The binder, a nanobody, covered a patch of helices and adjoining loops, rich in aromatic and charged side chains, on a type IV Mrr restriction endonuclease domain-containing protein from a Deltaproteobacteria bacterium.

Target sequence: MSEILLYPDVAKWFKIYLQARHSHSVVKVYDSHKTNLSRLLFEKGLYRFFPEYNAFDIKIDITATIKSKRDFDLAFVECKLKPITLKDVGQIVGYSRVARPKYAFIISPEGISGALSSLLLTYGRYDILEYALNRRIRIAKWDIIRKEIDSSSFLPPGEFI

Starting nanobody: QVKLQESGGGLVQPGESLTLSCAVSVRVSSIDNMGWYRQAPGKQREMVASITRSGGPMYLDSVKGRFTVSRDNTKNTVKLQMNSLKPEDTAIYYCNAANRRGGRVYDYWGQGTQVTVSS

Folding the sequences together gives this model.
């Protein structure tokens, strides 16, 4: 199975997830895996909301926008087929520190690697997920059959939503 | 309150040049992003060019190499130099300014200036 095959279902889930939490906002979700974020923001006319946007030389599998009258936020999902590694977390943390999305998810049907599991679950090192004040990478197992995240797999724990 | 006024539109022949100017009522150096949009009859408004406070431009692919956006902090204007004009460049051109403050965006638009490239 190619990771690309996950994107339509993940994008559909992500729109529902975000819209439920931002009922007074317009949520749009894009398959952005082939598009540099700076180019996406330019092409969609969104550059004007991000003063430094032309420096966003990064690619995210799925990018969402959450728009109200004066507020404009980004949200990210990275999709993996294999277990999520520490390298994968490092990459999305780095990207998320640059663009400062309101939400940043990394998901896989296979969950997380043993090394990442040790850091997060055994040693409680949830600080490695932090990319901004009160904003951490959200990790979840993807349920291919139900086409949604497995809420019991959510990391950090206690913040399903 | 930011006010924007475009000028420099007109009727030209294919291959000719025009310079659009956007006068800004506040210091242009205080604005995070300036841009030019255009809207042709029967079409949706599209981004043409943008320029950040630091002077980093981006362009619509079809105008890249022909159009140049710039800021003039002394004259308090943003300009769009349009070279090698084609009939498909015919549109109303709008200046846009945007600031982001405390997570909120303040968005300002000019009235537009007509550019017509005769076929």
């Amino acid at each position: 199975m190619s990771e690309i095959l996950l994107y339509p279902d993940v994008a559909k889930w992500f729109k529902i997830y975000l819209q439920a939490r931002h009922s007074h906002s317009v949520v749009k979700v894009y398959d952005s895996h082939k598009t540099n974020l700076s180019r996406l923001l330019f092409e969609k006319g969104l550059y004007r909301f991000f003063p430094e946007y032309n420096a966003f030389d990064i690619k995210i599998d799925i990018t969402a926008t959450i728009k109200s009258k004066r507020d404009f936020d980004l949200a990210f999902v990275e999709c993996k087929l294999k277990p999520i590694t520490l390298k994968d977390v490092g990459q999305i943390v780095g990207y998320s520190r640059v663009a400062r999305p309101k939400y940043a998810f990394i998901i896989s049907p296979e969950g997380i690697s043993g090394a990442l599991s040790s850091l997060l679950l055994t040693y409680g090192r949830y600080d490695i997920l932090e990319y901004a004040l009160n904003r951490r990478i959200r990790i979840a197992k993807w349920d291919i059959i139900r086409k949604e995240i497995d809420s019991s797999s959510f990391l950090p724990p206690g913040e399903f939503i | 309150q930011v006010k924007l006024q475009e000028s420099g539109g007109g009727l030209v022949q294919p291959g000719e040049s025009l310079t659009l100017s956007c006068a800004v009522s506040v210091r242009v150096s205080s604005i995070d992003n300036m841009g030019w949009y255009r809207q042709a009859p029967g079409k949706q408004r599209e981004m043409v060019a943008s320029i950040t406070r630091s002077g980093g431009p981006m362009y619509l692919d079809s105008v890249k190499g022909r159009f140049t956006v710039s800021r003039d902090n002394t004259k308090n204007t943003v300009k769009l130099q349009m070279n090698s004009l084609k009939p498909e460049d015919t549109a109303i051109y709008y200046c846009n300014a945007a600031n982001r403050r405390g997570g909120r965006v303040y968005d300002y638009w000019g009235q537009g200036t007509q550019v017509t490239v005769s076929s």

All structures and effects on binding were computed by a structure prediction model, and none was measured. Residues were numbered sequentially along each chain, without an antibody numbering scheme. Each mutant was made from, and compared with, the best design so far, called the parent.

## N33E

N33E greatly reduced predicted binding. In the parent, CDR1 residue Asn33 hydrogen-bonded to the backbone of target Tyr47 and Phe50 and lay against Tyr47 and Arg48. The mutant could not be placed reliably. Glutamate normally cannot donate hydrogen bonds, and its charge may have been poorly accommodated so near the target backbone.

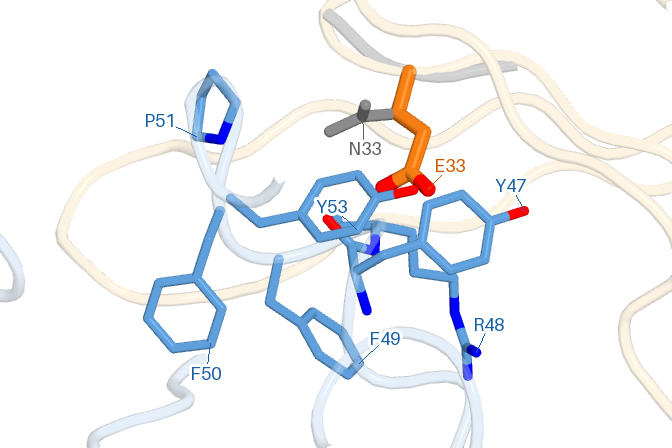
N33E is overlaid on the parent's pose near target Tyr47, Arg48 and Phe50, with the old side chain gray, the new one orange and target residues blue. Each close-up shows one of several predicted models, with close polar atoms joined by dashes; the text goes by what most predictions agree on, which may be fewer bonds.

## R104T

With R104T, predicted binding was essentially unchanged. Arg104 in CDR3 had rested against target Arg70, whereas threonine made no consistent contact, suggesting that this like-charged pairing contributed little. Elsewhere in the binder, Asn96 gained a hydrogen bond to target Tyr47, Arg100 lost one to the Phe72 backbone, and Asp61 approached the similarly charged Glu43. The parent was kept.

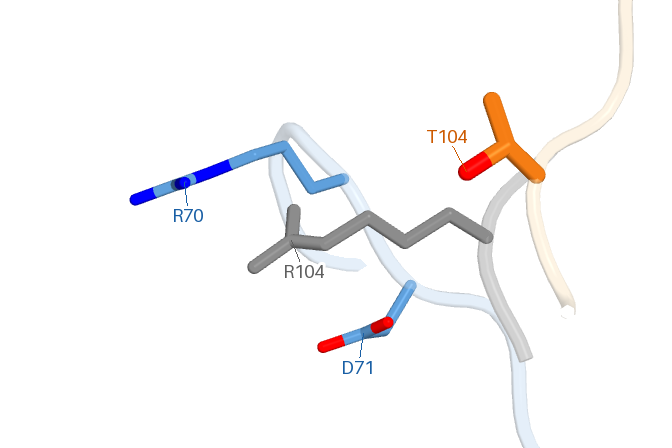
R104T is shown with target Arg70 and Asp71.

## M34F+T52S

M34F+T52S improved predicted binding and became the parent. CDR1 position 34 only grazed target Tyr47 with either side chain. In CDR2, Thr52 had packed against target Tyr53 and Asn54, while the smaller serine hydrogen-bonded to Asn54. Binder Asn33 exchanged its packing on Arg48 for packing on Tyr53, and binder Asn96 gained a hydrogen bond to Tyr47. Neither mutation was tested alone, so the gain could not be assigned to one.

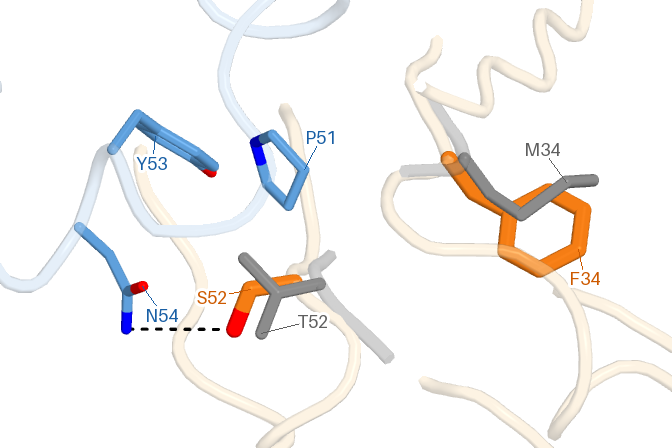
T52S and M34F are shown with target Pro51, Tyr53 and Asn54.

## R100F

R100F was computed to be strongly unfavorable. Arg100 in CDR3 had hydrogen-bonded to the backbone of target Phe49 and Phe72 and lain against Pro51. No dependable complex emerged with phenylalanine, whose ring probably could not replace a long, flexible hydrogen-bond donor.

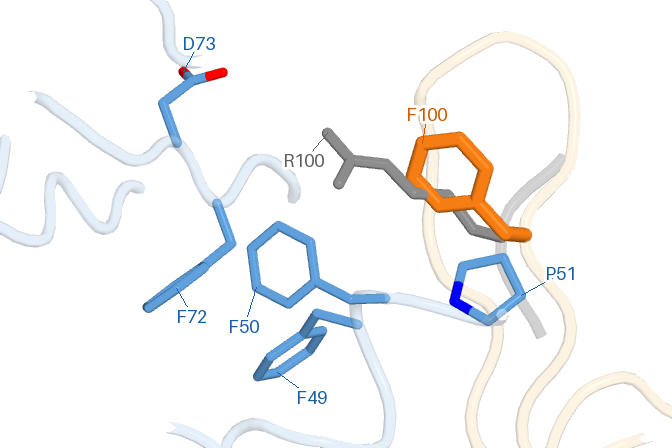
R100F is shown with target Phe49, Pro51, Phe72 and Asp73.

## S50I

The S50I mutant was far inferior by the score. Ser50 in CDR2 sat against target Phe42 and Tyr47 and hydrogen-bonded to Tyr53. The mutant's orientation on the target was uncertain, but isoleucine may have been too bulky for the space among these rings.

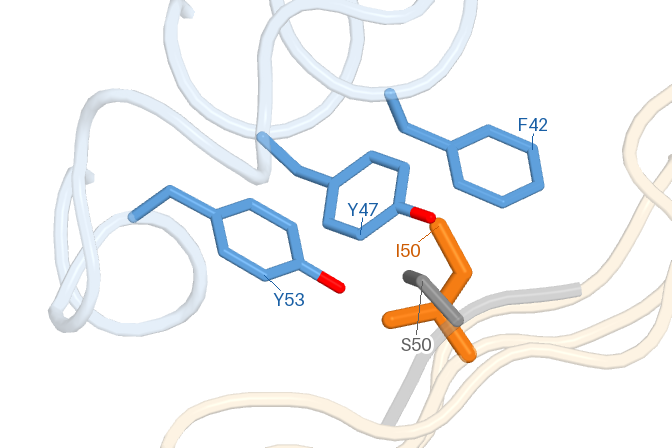
S50I is shown with target Phe42, Tyr47 and Tyr53.

## G35W+V105A

Predicted binding fell sharply with G35W+V105A. Gly35 in CDR1 had scarcely reached target Tyr47, while Val105 in CDR3 packed against target Phe49 and formed a main-chain hydrogen bond with Arg70. The model found no convincing arrangement for the mutant. Tryptophan could have crowded Tyr47, or alanine could have left Phe49 less covered; the two effects were not separated.

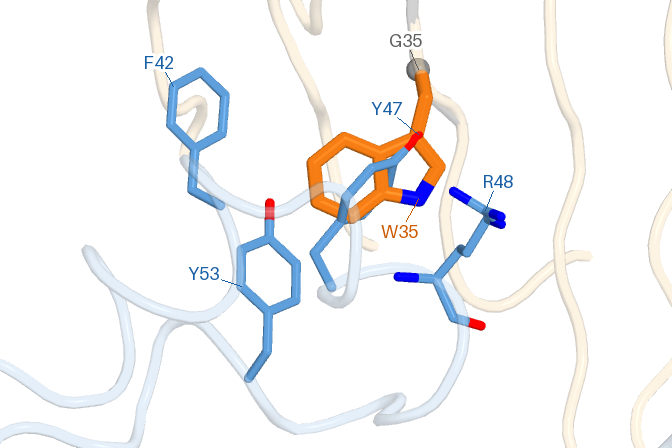
G35W is overlaid on the parent's pose near target Phe42, Tyr47, Arg48 and Tyr53.

## A98E+V105I

A98E+V105I also markedly reduced predicted binding. In the parent's CDR3, Ala98 lay against target Arg48 and Val105 against Phe49. Although glutamate could in principle pair with arginine, the mutant had no reliable placement. Both mutations added bulk and might have overfilled this region, but neither could be blamed individually.

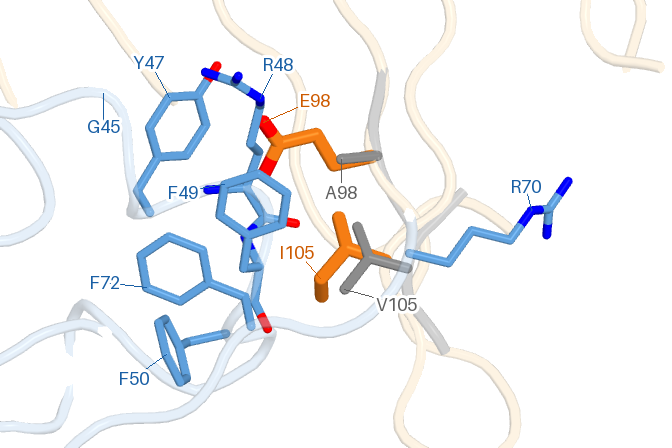
A98E and V105I are overlaid on the parent's pose near target Arg48, Phe49 and Arg70.

## D107N

D107N proved highly unfavorable in the computation. Asp107 in CDR3 had formed a salt bridge with target Arg48, and the mutant could not be positioned with confidence. Asparagine has nearly the same shape without the charge, so loss of the ion pair was a likely contributor.

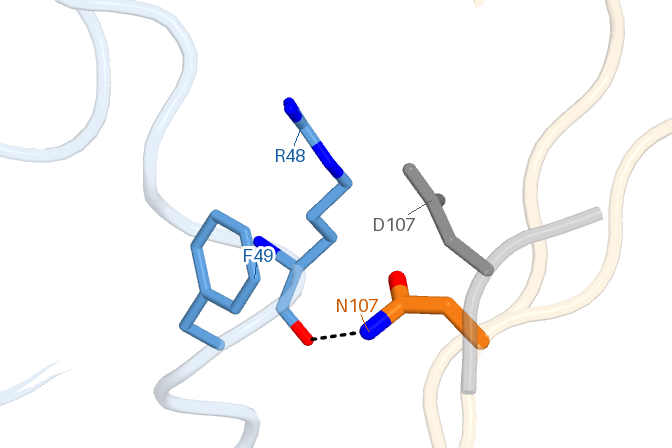
D107N is shown with target Arg48 and Phe49.

## R100Y

The R100Y mutant was inferior by the score, though less so than R100F. It too lacked a well-defined complex. Tyrosine's hydroxyl can donate a hydrogen bond, but on a rigid ring it apparently could not reproduce arginine's contacts with the backbone of target Phe49 and Phe72.

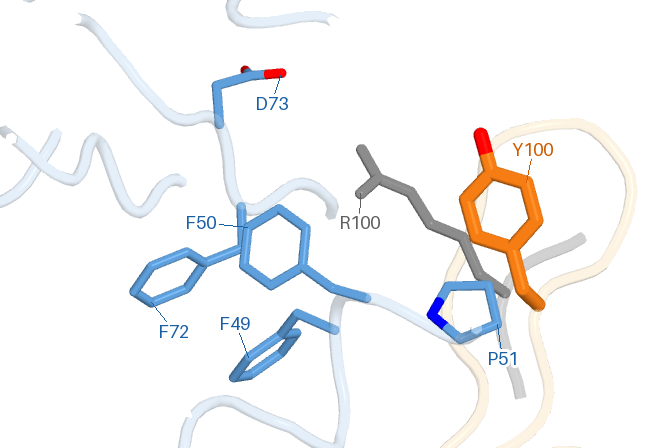
R100Y is shown with target Phe49, Pro51, Phe72 and Asp73.

## S50V

Predicted binding was improved by S50V, which was carried forward. Valine gave up serine's hydrogen bond to target Tyr53 and packed against Phe42, Tyr47 and Tyr53. Being one carbon smaller than isoleucine, it plausibly fitted this aromatic site without crowding it.

Binder Asp61 also gained a salt bridge to target Arg39, while binder Arg100 and Val105 gained packing on Phe49 and Arg48, respectively. Binder Asn33 lost its hydrogen bonds to the target backbone, and Ser52 lost its bond to target Asn54.

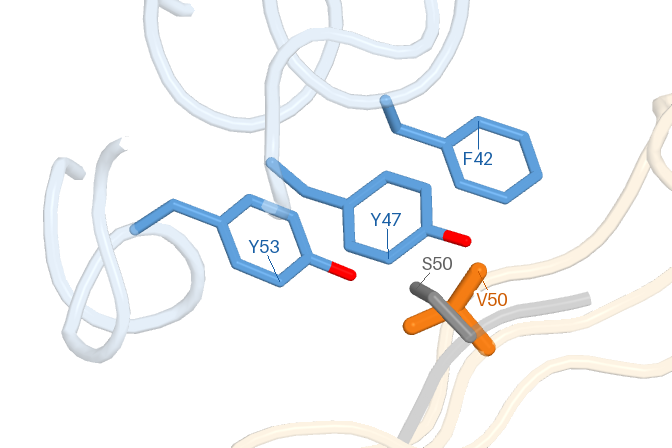
S50V is shown with target Phe42, Tyr47 and Tyr53.

## Y59Q

Y59Q reduced predicted binding. CDR2 position 59 hydrogen-bonded through its backbone to target Arg39 both before and after the mutation, so the contacts did not explain the decline. The tyrosine ring may have supported the nanobody's own local structure.

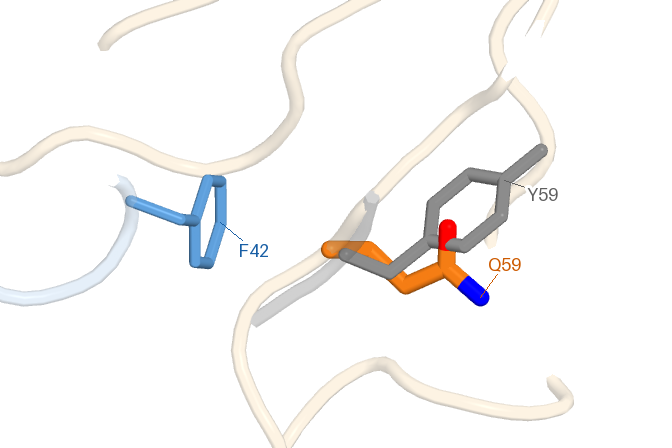
Y59Q is shown with target Phe42.

## Y59D

Y59D was much inferior to the parent by the score. Tyr59's backbone bond to target Arg39 could not be assessed in the mutant, whose placement was unreliable. The nearby positive charge evidently did not make aspartate suitable, consistent with a structural role for the ring that both substitutions removed.

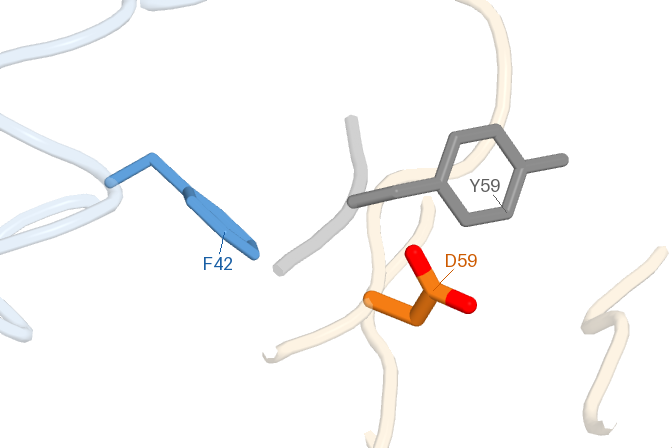
Y59D is shown with target Phe42.

## D107L

The computation found D107L unfavorable. Leucine kept aspartate's packing against target Arg48 but lost the salt bridge, and new hydrogen bonds from binder Ser52 and Ser54 to target Asn54 did not compensate. Both neutral replacements thus pointed to a benefit from negative charge. Leucine's smaller penalty than asparagine's might have reflected nonpolar contact with the arginine's aliphatic stem.

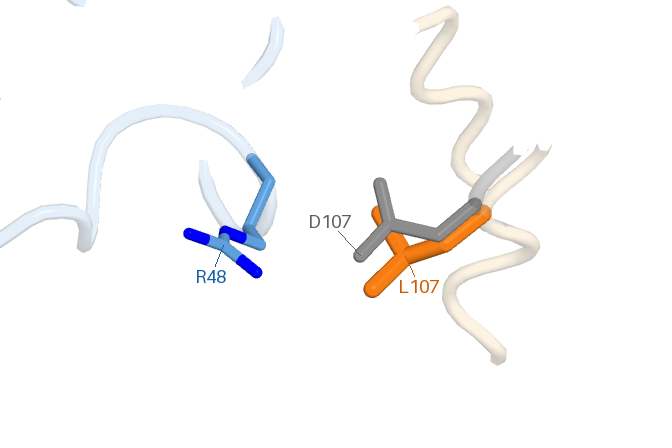
D107L is shown with target Arg48.

## N33H

N33H was superior by the score and became the parent. Asn33 had by this stage retained only its packing on target Tyr47. Histidine restored hydrogen bonding to the backbone of Tyr47 and Phe50 and packed against Tyr47, Pro51 and Tyr53. Unlike glutamate, it offered a donor on a flat, largely neutral ring, which probably suited this site.

Binder Ser54 and the Gly55 backbone gained hydrogen bonds to target Asn54. Binder Val50 lost contact with Tyr53, and Asp61 no longer lay near the like charge of target Glu43.

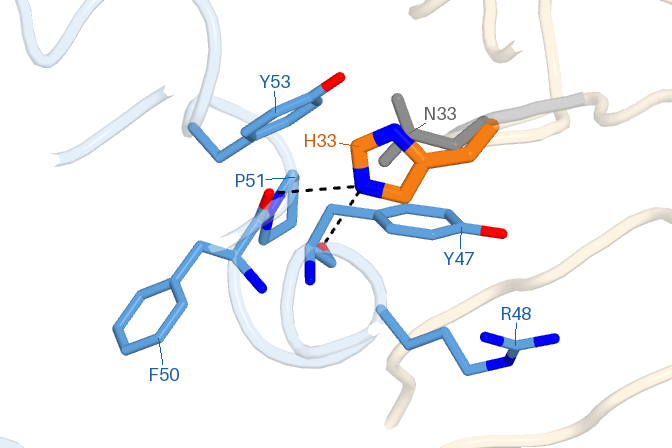
N33H is shown with target Tyr47, Phe50, Pro51 and Tyr53.

## M58T+D107E

Predicted binding was reduced with M58T+D107E. Met58 in CDR2 had spanned target Ser38, Arg39, Phe42 and Tyr53. The shorter threonine packed only against Phe42, while hydrogen-bonding to Tyr53 and Asn54. Glu107 preserved the packing and salt bridge with target Arg48. Binder Val50 regained contact with Tyr53, but Ser54 and Gly55 lost their bonds to target Asn54. Loss of methionine's broad coverage was a plausible cause, although a cost from the longer acid could not be excluded.

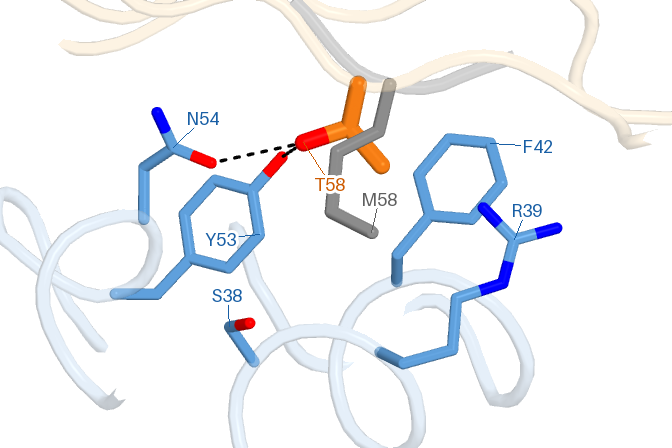
M58T is shown with target Ser38, Arg39, Phe42, Tyr53 and Asn54.

## The resulting design

The best design carried N33H+M34F+S50V+T52S. Its predicted binding was greatly improved over the starting nanobody, and its interface was modelled with moderate confidence.

Final nanobody: QVKLQESGGGLVQPGESLTLSCAVSVRVSSIDHFGWYRQAPGKQREMVAVISRSGGPMYLDSVKGRFTVSRDNTKNTVKLQMNSLKPEDTAIYYCNAANRRGGRVYDYWGQGTQVTVSS

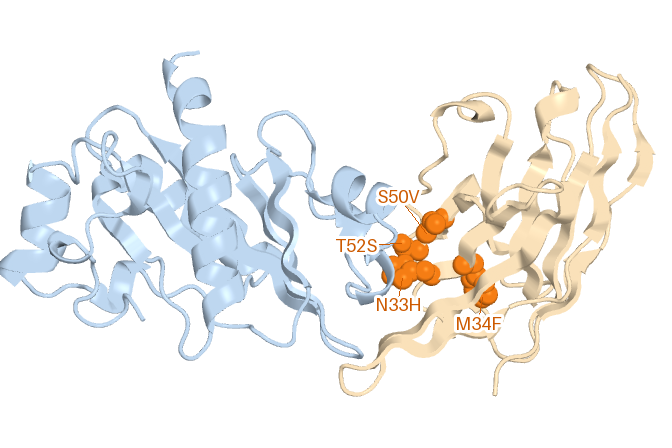
The final complex is shown with the target pale blue, the binder pale orange and side chains differing from the start as orange spheres.

The predictions favored close-fitting coverage of target Phe42, Tyr47 and Tyr53, with a small hydrophobic valine at binder position 50, histidine at 33 and, less certainly, methionine at 58. They favored hydrogen-bond donors facing the target backbone, with His33 reaching Tyr47 and Phe50, and Arg100 reaching Phe49. Target Arg48 was best matched by an acid at binder position 107. Tyrosine was preferred at 59, whereas 104 tolerated threonine.

The predictions disfavored glutamate at binder position 33, isoleucine at 50, glutamine or aspartate at 59, aromatic rings at 100 and neutral residues at 107. They also argued for keeping Gly35, Ala98 and Val105, although those positions were changed only in pairs.